# Fitting a helical minibinder to a JAB domain protein

The surface in question centered on one helix of a JAB domain-containing protein from Sphaerobacteraceae. That helix ran from a hydrophobic stretch into a polar, charged end, with loops nearby. A 63-residue minibinder covered it with two helices. All structures and binding outcomes described here came from computation, not from experiment.

Target: MARDRQNGAPEALNIGAPLYHQMIEHVRSVAPIEGVGLIAFSGSRAVKIYPGTNTEQSTTRYNMDPAEVIAALNEIDRQGWYLGAIFHSHPRSEATPSPTDLRHAYYPDALMVIISLLTDPPTVRAFRVDGEVREVPVRVLPEEGTAATA

Starting binder: DRERLERSLRTMEQMVEIILPYVEKVIERGEVTEEAIEKLIKLIELLIEYVEYVLERLRRERQ

Modelled complex:
Amino acid sequence: MARDRQNGAPEALNIGAPLYHQMIEHVRSVAPIEGVGLIAFSGSRAVKIYPGTNTEQSTTRYNMDPAEVIAALNEIDRQGWYLGAIFHSHPRSEATPSPTDLRHAYYPDALMVIISLLTDPPTVRAFRVDGEVREVPVRVLPEEGTAATA
Amino acid sequence: DRERLERSLRTMEQMVEIILPYVEKVIERGEVTEEAIEKLIKLIELLIEYVEYVLERLRRERQ
């Protein structure tokens, strides 16, 4: 830690269509419960979705079962990836960070991705939250969006 | 490589940040149940498994 820390959250959510749809299907499947999960990145691109269990026992900055989060973080590092984004859904509101979302945004090195189910298709927005809120592009790539297939 | 080691240290930090609030909540409630202890043990075991992995990786890099 003697050198400057790397950049904060990614400047965009670059995600292949299969992973994008996996994320959408997860949050739809648990609606009207708030869906939650993690997105691993390699370089500038999403490579895996970790759908999570939203439990009342989650006391962490992730609104996700803590054992699931730790297991995911372990795999992410073993694969040489990093946690690039954390997503959650707004089943009945816009894809805009709520005051509660901002109070719990303790992860400046990961994008906050919000999926609104007010519309079909859902609205997906991504934000950097590091003292201020800045929206970044969501780019859904038509090709395979995973590095896990090697 | 150095960048990957730094990511691993950040990963450790994130894991601790998940465990610490859970411990604090158990203490704050003043009730230490068998279920709460078992969950805490599981979280710590997962953290230890990860730390051991990082240590083994560091040893390989030095050789």

The target's hydrophobic stretch comprised Pro66, Ala67, Val69, Ile70 and Leu73, followed by the polar Asn74, Asp77 and Arg78. Each variant was made from, and compared with, the best design so far, called the parent.

Variant 1. Tyr53Asp, in the binder's second helix, was predicted to destabilize the complex. The tyrosine had rested against target Arg78. Aspartate formed a salt bridge there instead, but binder Arg4 lost its hydrogen bonds to the backbone of target Asp77 and Arg78. An exposed ion pair was apparently poor compensation.

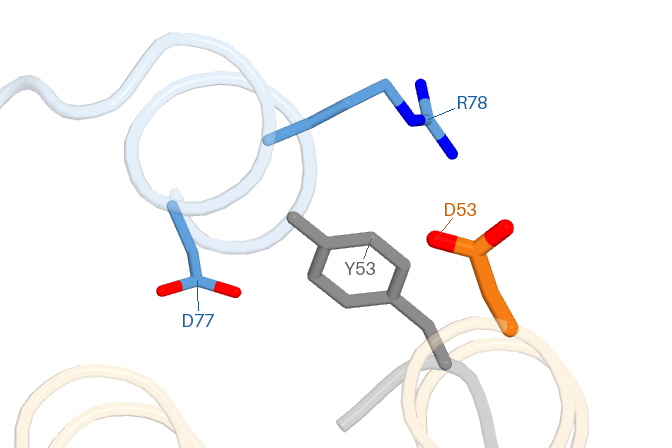
Tyr53Asp beside target Asp77 and Arg78, with the old side chain in gray, the new one in orange and target residues in blue. In every panel, a dashed line is a polar contact in that particular model; only those that persist from model to model count as bonds in the text.

Variant 2. Tyr50Phe, also in the second helix, was predicted to stabilize the complex and became the parent. The ring still lay against target Asn74 and Asp77 but gave up its hydrogen bond to Asp77. Binder Gln14 gained contact with target Tyr107, while Ile18 lost target Tyr62. Since binder Ser8 and Arg57 already served Asp77 in the starting design, the hydroxyl may not have repaid the cost of shedding its water.

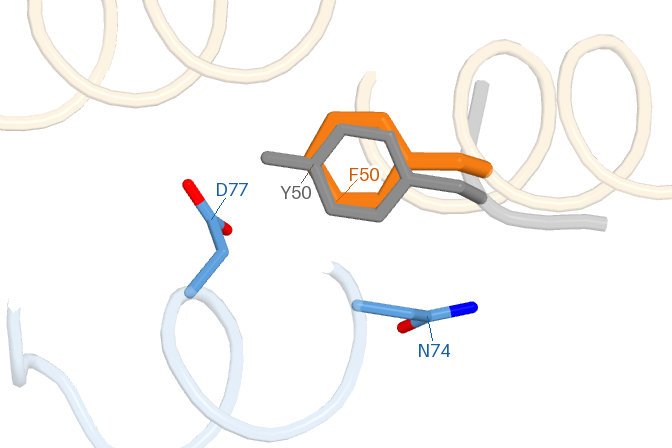
Tyr50Phe with target Asn74 and Asp77.

Variant 3. Ile18Val shortened a side chain in the first helix and was predicted to stabilize the complex, so it was carried forward. Valine kept isoleucine's contacts with target Pro66, Val69 and Ile70, and binder Thr11 now packed against target Asp77. The smaller residue may have let the helix settle more comfortably.

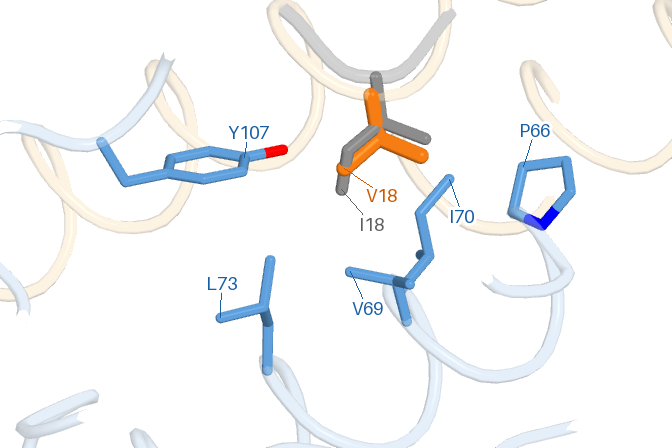
Ile18Val among target Pro66, Val69, Ile70, Leu73 and Tyr107.

Variant 4. Ile48Lys left predicted stability essentially unchanged, and the parent stayed. Neither side chain at this second-helix position made lasting contact with the target, which probably explains why a new charge mattered so little.

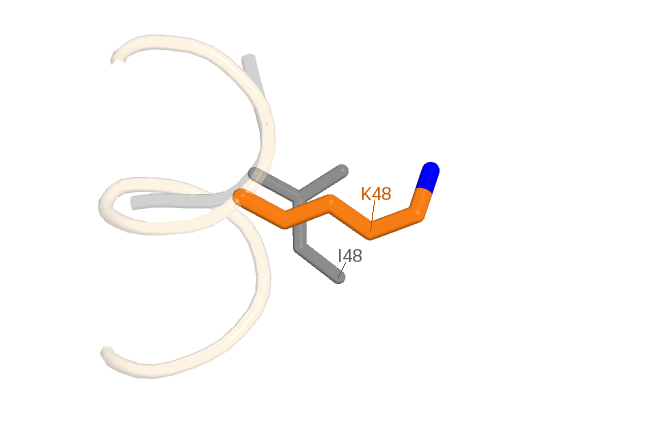
Ile48Lys, with no target residue close enough to be drawn.

Variant 5. With Gln14Met in the first helix, the complex was predicted to be about as stable as before. Methionine kept glutamine's contacts with target Leu73 and Tyr107 and added Leu83. However, binder Thr11 lost its packing and hydrogen bond with target Asp77, and Lys25 lost a salt bridge to target Glu56. Gains and losses may have canceled, and Gln14 was retained.

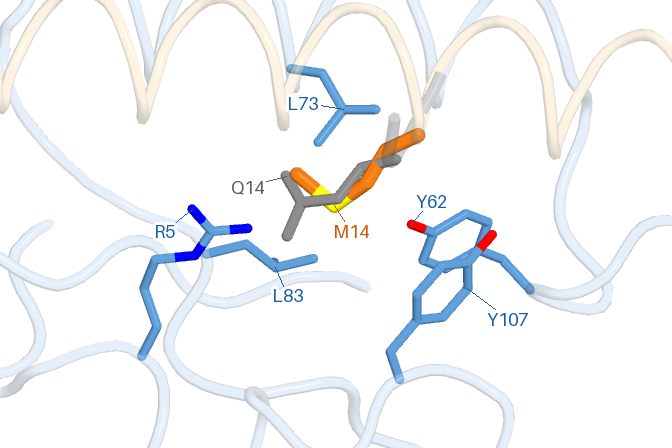
Gln14Met near target Tyr62, Leu73, Leu83 and Tyr107.

Variant 6. Tyr53Asp, now on the parent carrying Phe50 and Val18, was predicted to destabilize the complex severely. This time the aspartate only grazed target Arg78, and binder Thr11 lost its hydrogen bond to target Asp77. Both attempts suggested that a broad ring suited the long arginine side chain better than a short acid did.

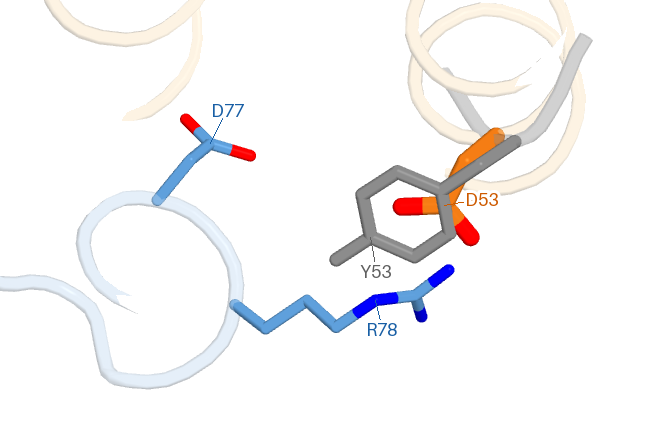
Tyr53Asp next to target Asp77 and Arg78.

Variant 7. Met15Asn, in the first helix, was predicted neither to stabilize nor to destabilize the complex appreciably, and was not kept. Methionine had spanned target Ile70, Leu73 and Asn74. Asparagine held on to Ile70, lost Leu73 and hydrogen-bonded to Asn74, as did the backbone of binder Leu46. Polar bonds seemed to make up for the lost packing.

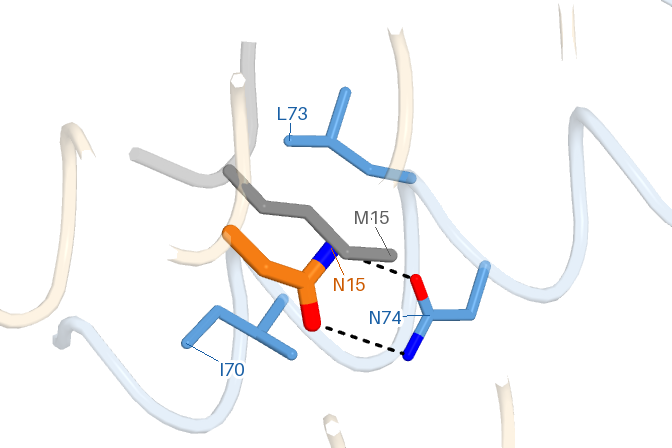
Met15Asn facing target Ile70, Leu73 and Asn74.

Variant 8. The second-helix pair Leu43Glu/Leu46Ser was predicted to destabilize the complex greatly. Both leucines had covered target Ala67 and Ile70. Glu43 still met Pro66 and Ile70 but not Ala67, while Ser46 scarcely reached Ile70. Putting a charge on this hydrophobic patch and stripping away its cover were both plausible costs, though their shares could not be separated.

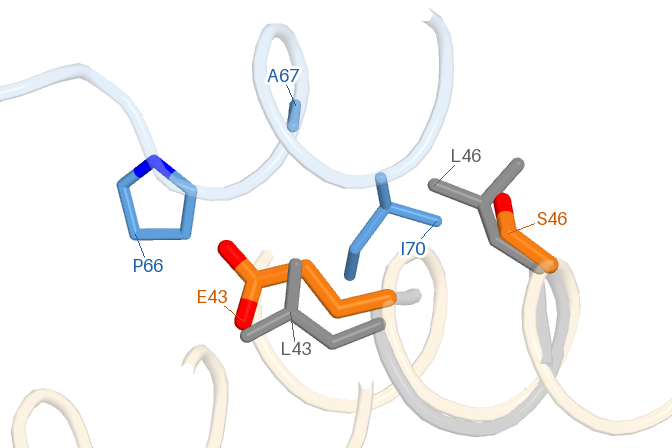
Leu43Glu/Leu46Ser over target Pro66, Ala67 and Ile70.

Variant 9. Glu3Arg made no real difference to predicted stability and was set aside. Near the start of the first helix, neither residue engaged the target persistently, so the reversed charge presumably had little to act on.

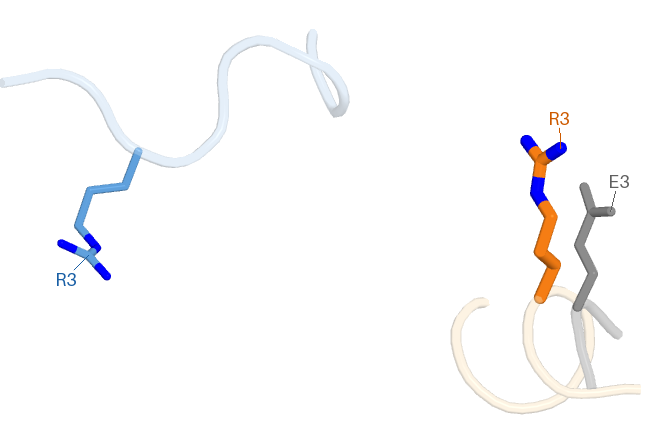
Glu3Arg near target Arg3.

Variant 10. Lys39Ser/Leu46Tyr was predicted to destabilize the complex sharply. In the second helix, Lys39 had formed a salt bridge with target Asp65 and leaned on Pro66, and serine did neither. Tyr46 kept target Ile70 but lost Ala67. A new salt bridge from binder Glu6 to target Arg5 did not rescue the design, and either mutation could have driven the decline.

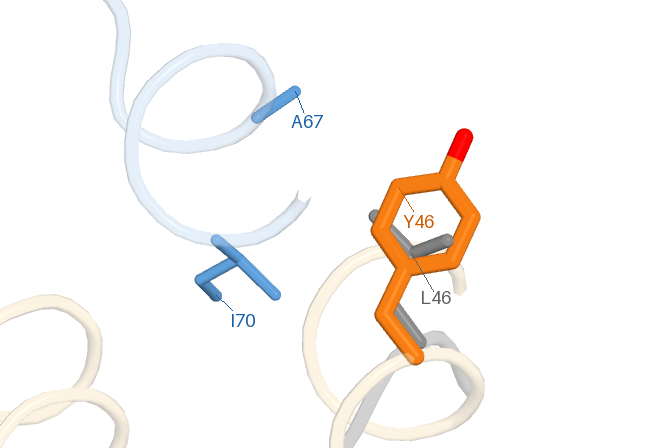
Leu46Tyr with target Ala67 and Ile70.

Variant 11. Predicted stability held roughly steady with Arg10Lys/Gln14Met, and the parent remained. In the first helix, Arg10 had formed a salt bridge with target Asp109, which lysine only brushed. Met14 met target Leu73 and Tyr107, as glutamine had. Because Gln14Met alone had been neutral, the salt bridge looked dispensable.

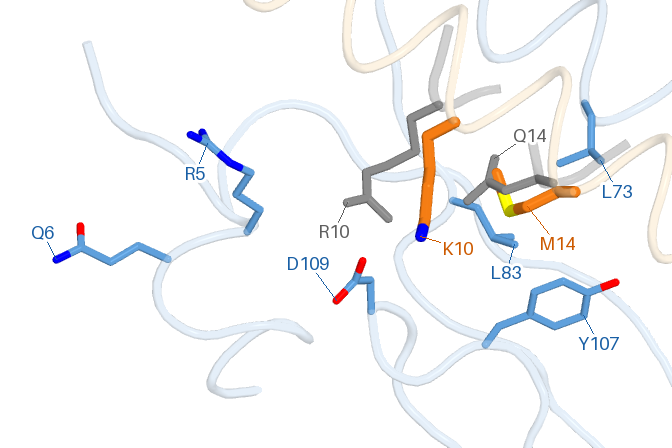
Arg10Lys/Gln14Met near target Leu73, Leu83, Tyr107 and Asp109.

Variant 12. Phe50Tyr restored the starting residue and was predicted to destabilize the complex. The ring still packed against target Asn74 and Asp77, and the hydroxyl's hydrogen bond to Asp77 returned. Meanwhile binder Thr11 lost its own bond to Asp77, and Val18 lost contact with target Ile70. Consistent with variant 2, the hydroxyl may have crowded an already well-supplied carboxylate.

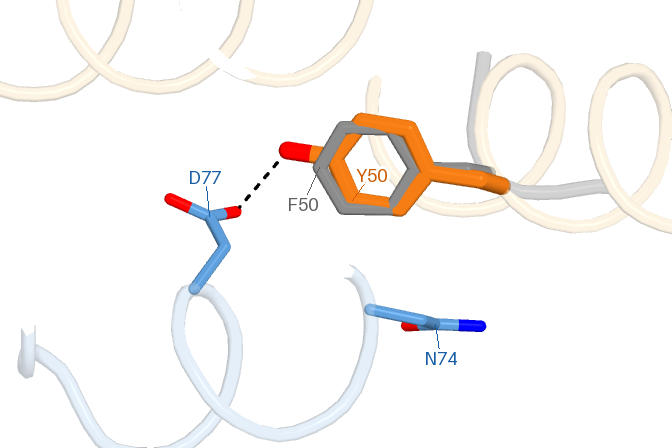
Phe50Tyr against target Asn74 and Asp77.

Variant 13. Arg29Phe/Leu46Phe was predicted to destabilize the complex by a wide margin. Phe29, in the first helix, gave up arginine's salt bridge to target Glu56 and found no replacement. Phe46, like Tyr46 earlier, touched target Ile70 but not Ala67. A rigid ring may have fitted poorly there, although the lost ion pair could also have been responsible.

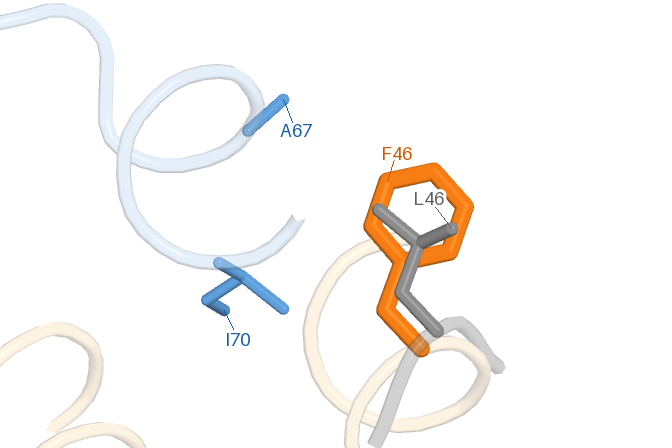
Leu46Phe beside target Ala67 and Ile70.

Variant 14. Leu46Ile on its own was predicted to destabilize the complex. Isoleucine kept target Ile70 but lost Ala67, and binder Phe50 came away from target Asn74. The two side chains are equal in size and similarly hydrophobic, so shape was the likely cause: isoleucine branches closer to the backbone.

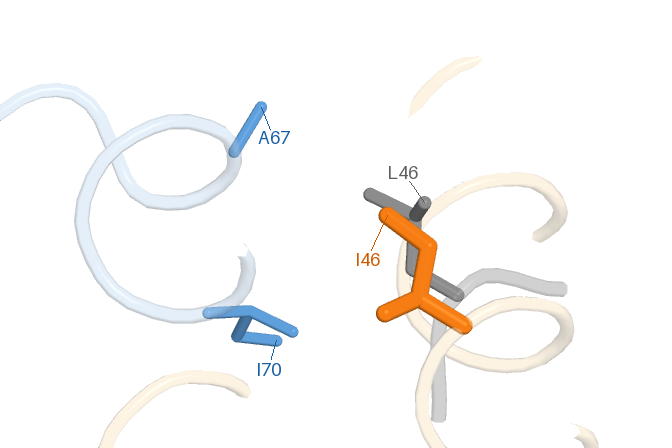
Leu46Ile with target Ala67 and Ile70.

Variant 15. For Arg10His, the prediction was a complex about as stable as the parent's, so arginine stayed. Histidine traded the salt bridge with target Asp109 for a glancing contact. As with lysine, the outcome suggested that this peripheral ion pair contributed little.

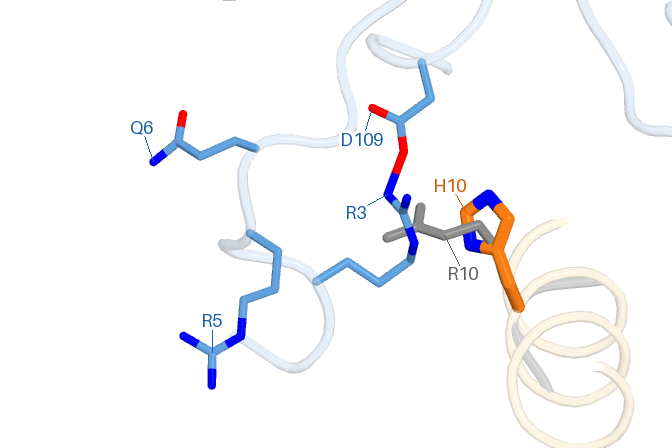
Arg10His near target Arg3, Arg5, Gln6 and Asp109.

Variant 16. Arg7Gln/Leu46Met was predicted to stabilize the complex and became the new parent. In the first helix, Arg7 had skimmed target Asp77, Gly80 and Trp81, and glutamine was just as loosely placed near Asp77, Trp81 and Tyr82. Met46 kept target Ala67 and Ile70 and extended to Ala71. Its flexible, unbranched chain offered an attractive explanation, but neither mutation was tested alone.

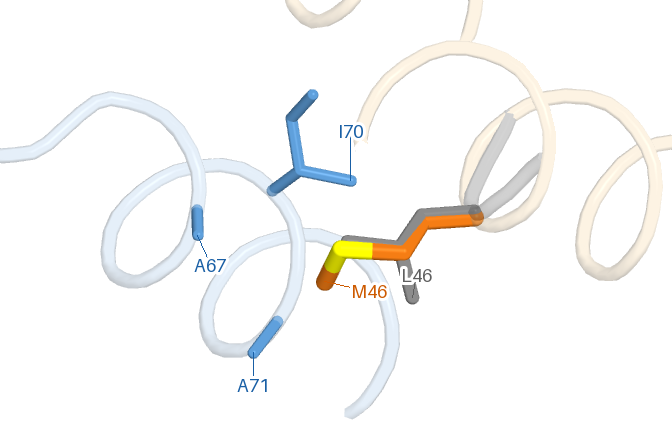
Leu46Met across target Ala67, Ile70 and Ala71.

Variant 17. Glu3Leu/Met15Leu, both in the first helix, was predicted to destabilize the complex. Position 3 again stayed clear of the target. Leu15 kept target Ile70 and Leu73 but lost Asn74, and the backbone of binder Gln14 lost a hydrogen bond to target Tyr107. Position 15 was the likelier cause, since methionine and asparagine had both engaged Asn74, though the pairing left this unproven.

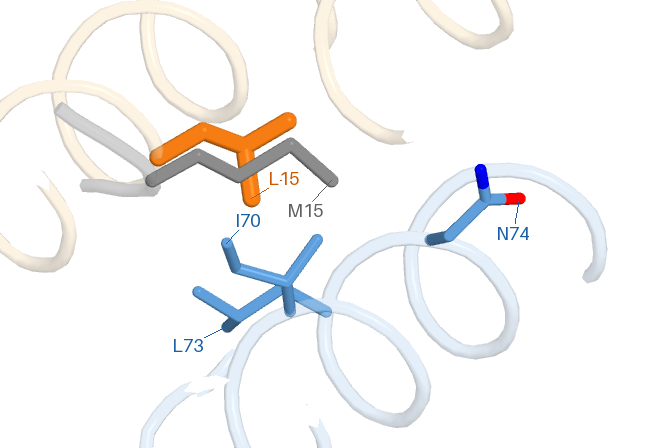
Met15Leu with target Ile70, Leu73 and Asn74.

The best design overall was variant 16, carrying Arg7Gln/Ile18Val/Leu46Met/Tyr50Phe. It was predicted to form a far more stable complex than the starting binder, with a confidently modeled interface.

Final binder: DRERLEQSLRTMEQMVEVILPYVEKVIERGEVTEEAIEKLIKLIEMLIEFVEYVLERLRRERQ

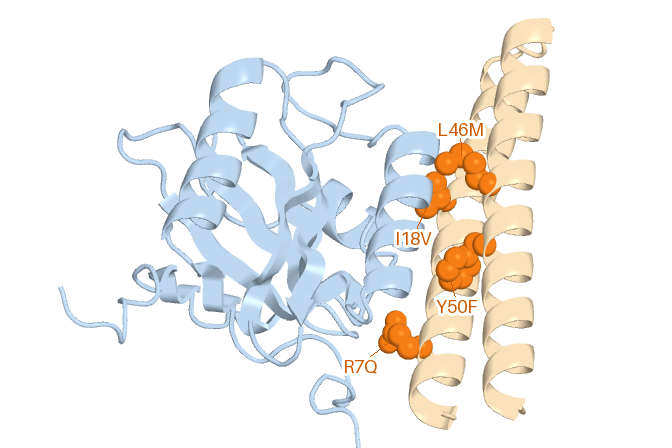
The final complex, with the target in pale blue, the binder in pale orange and side chains that differ from the start as orange spheres.

On the target's hydrophobic stretch, the predictions favored well-fitted aliphatic side chains: a compact valine at binder position 18, leucine at 43, and methionine or leucine at 46. Every variant that lost the contact between position 46 and target Ala67 fared worse, whether it carried serine, isoleucine or an aromatic ring. Position 15 appeared to need a side chain that reached both target Ile70 and Asn74.

At the polar end, the predictions favored aromatic packing, with phenylalanine at 50 against target Asn74 and Asp77, and tyrosine at 53 against Arg78. Binder Ser8, Thr11 and Arg57 supplied the polar partners for the Asp77 side chain. Binder Arg29 and Lys39 paired with target Glu56 and Asp65 and seemed worth keeping, although they were only removed alongside other mutations. Positions 3, 10, 14 and 48 each tolerated a substitution with no predicted gain. The changes to avoid, by these predictions, were a hydroxyl on the ring at 50, an aspartate at 53, and polar or ill-shaped residues over target Ala67 and Ile70.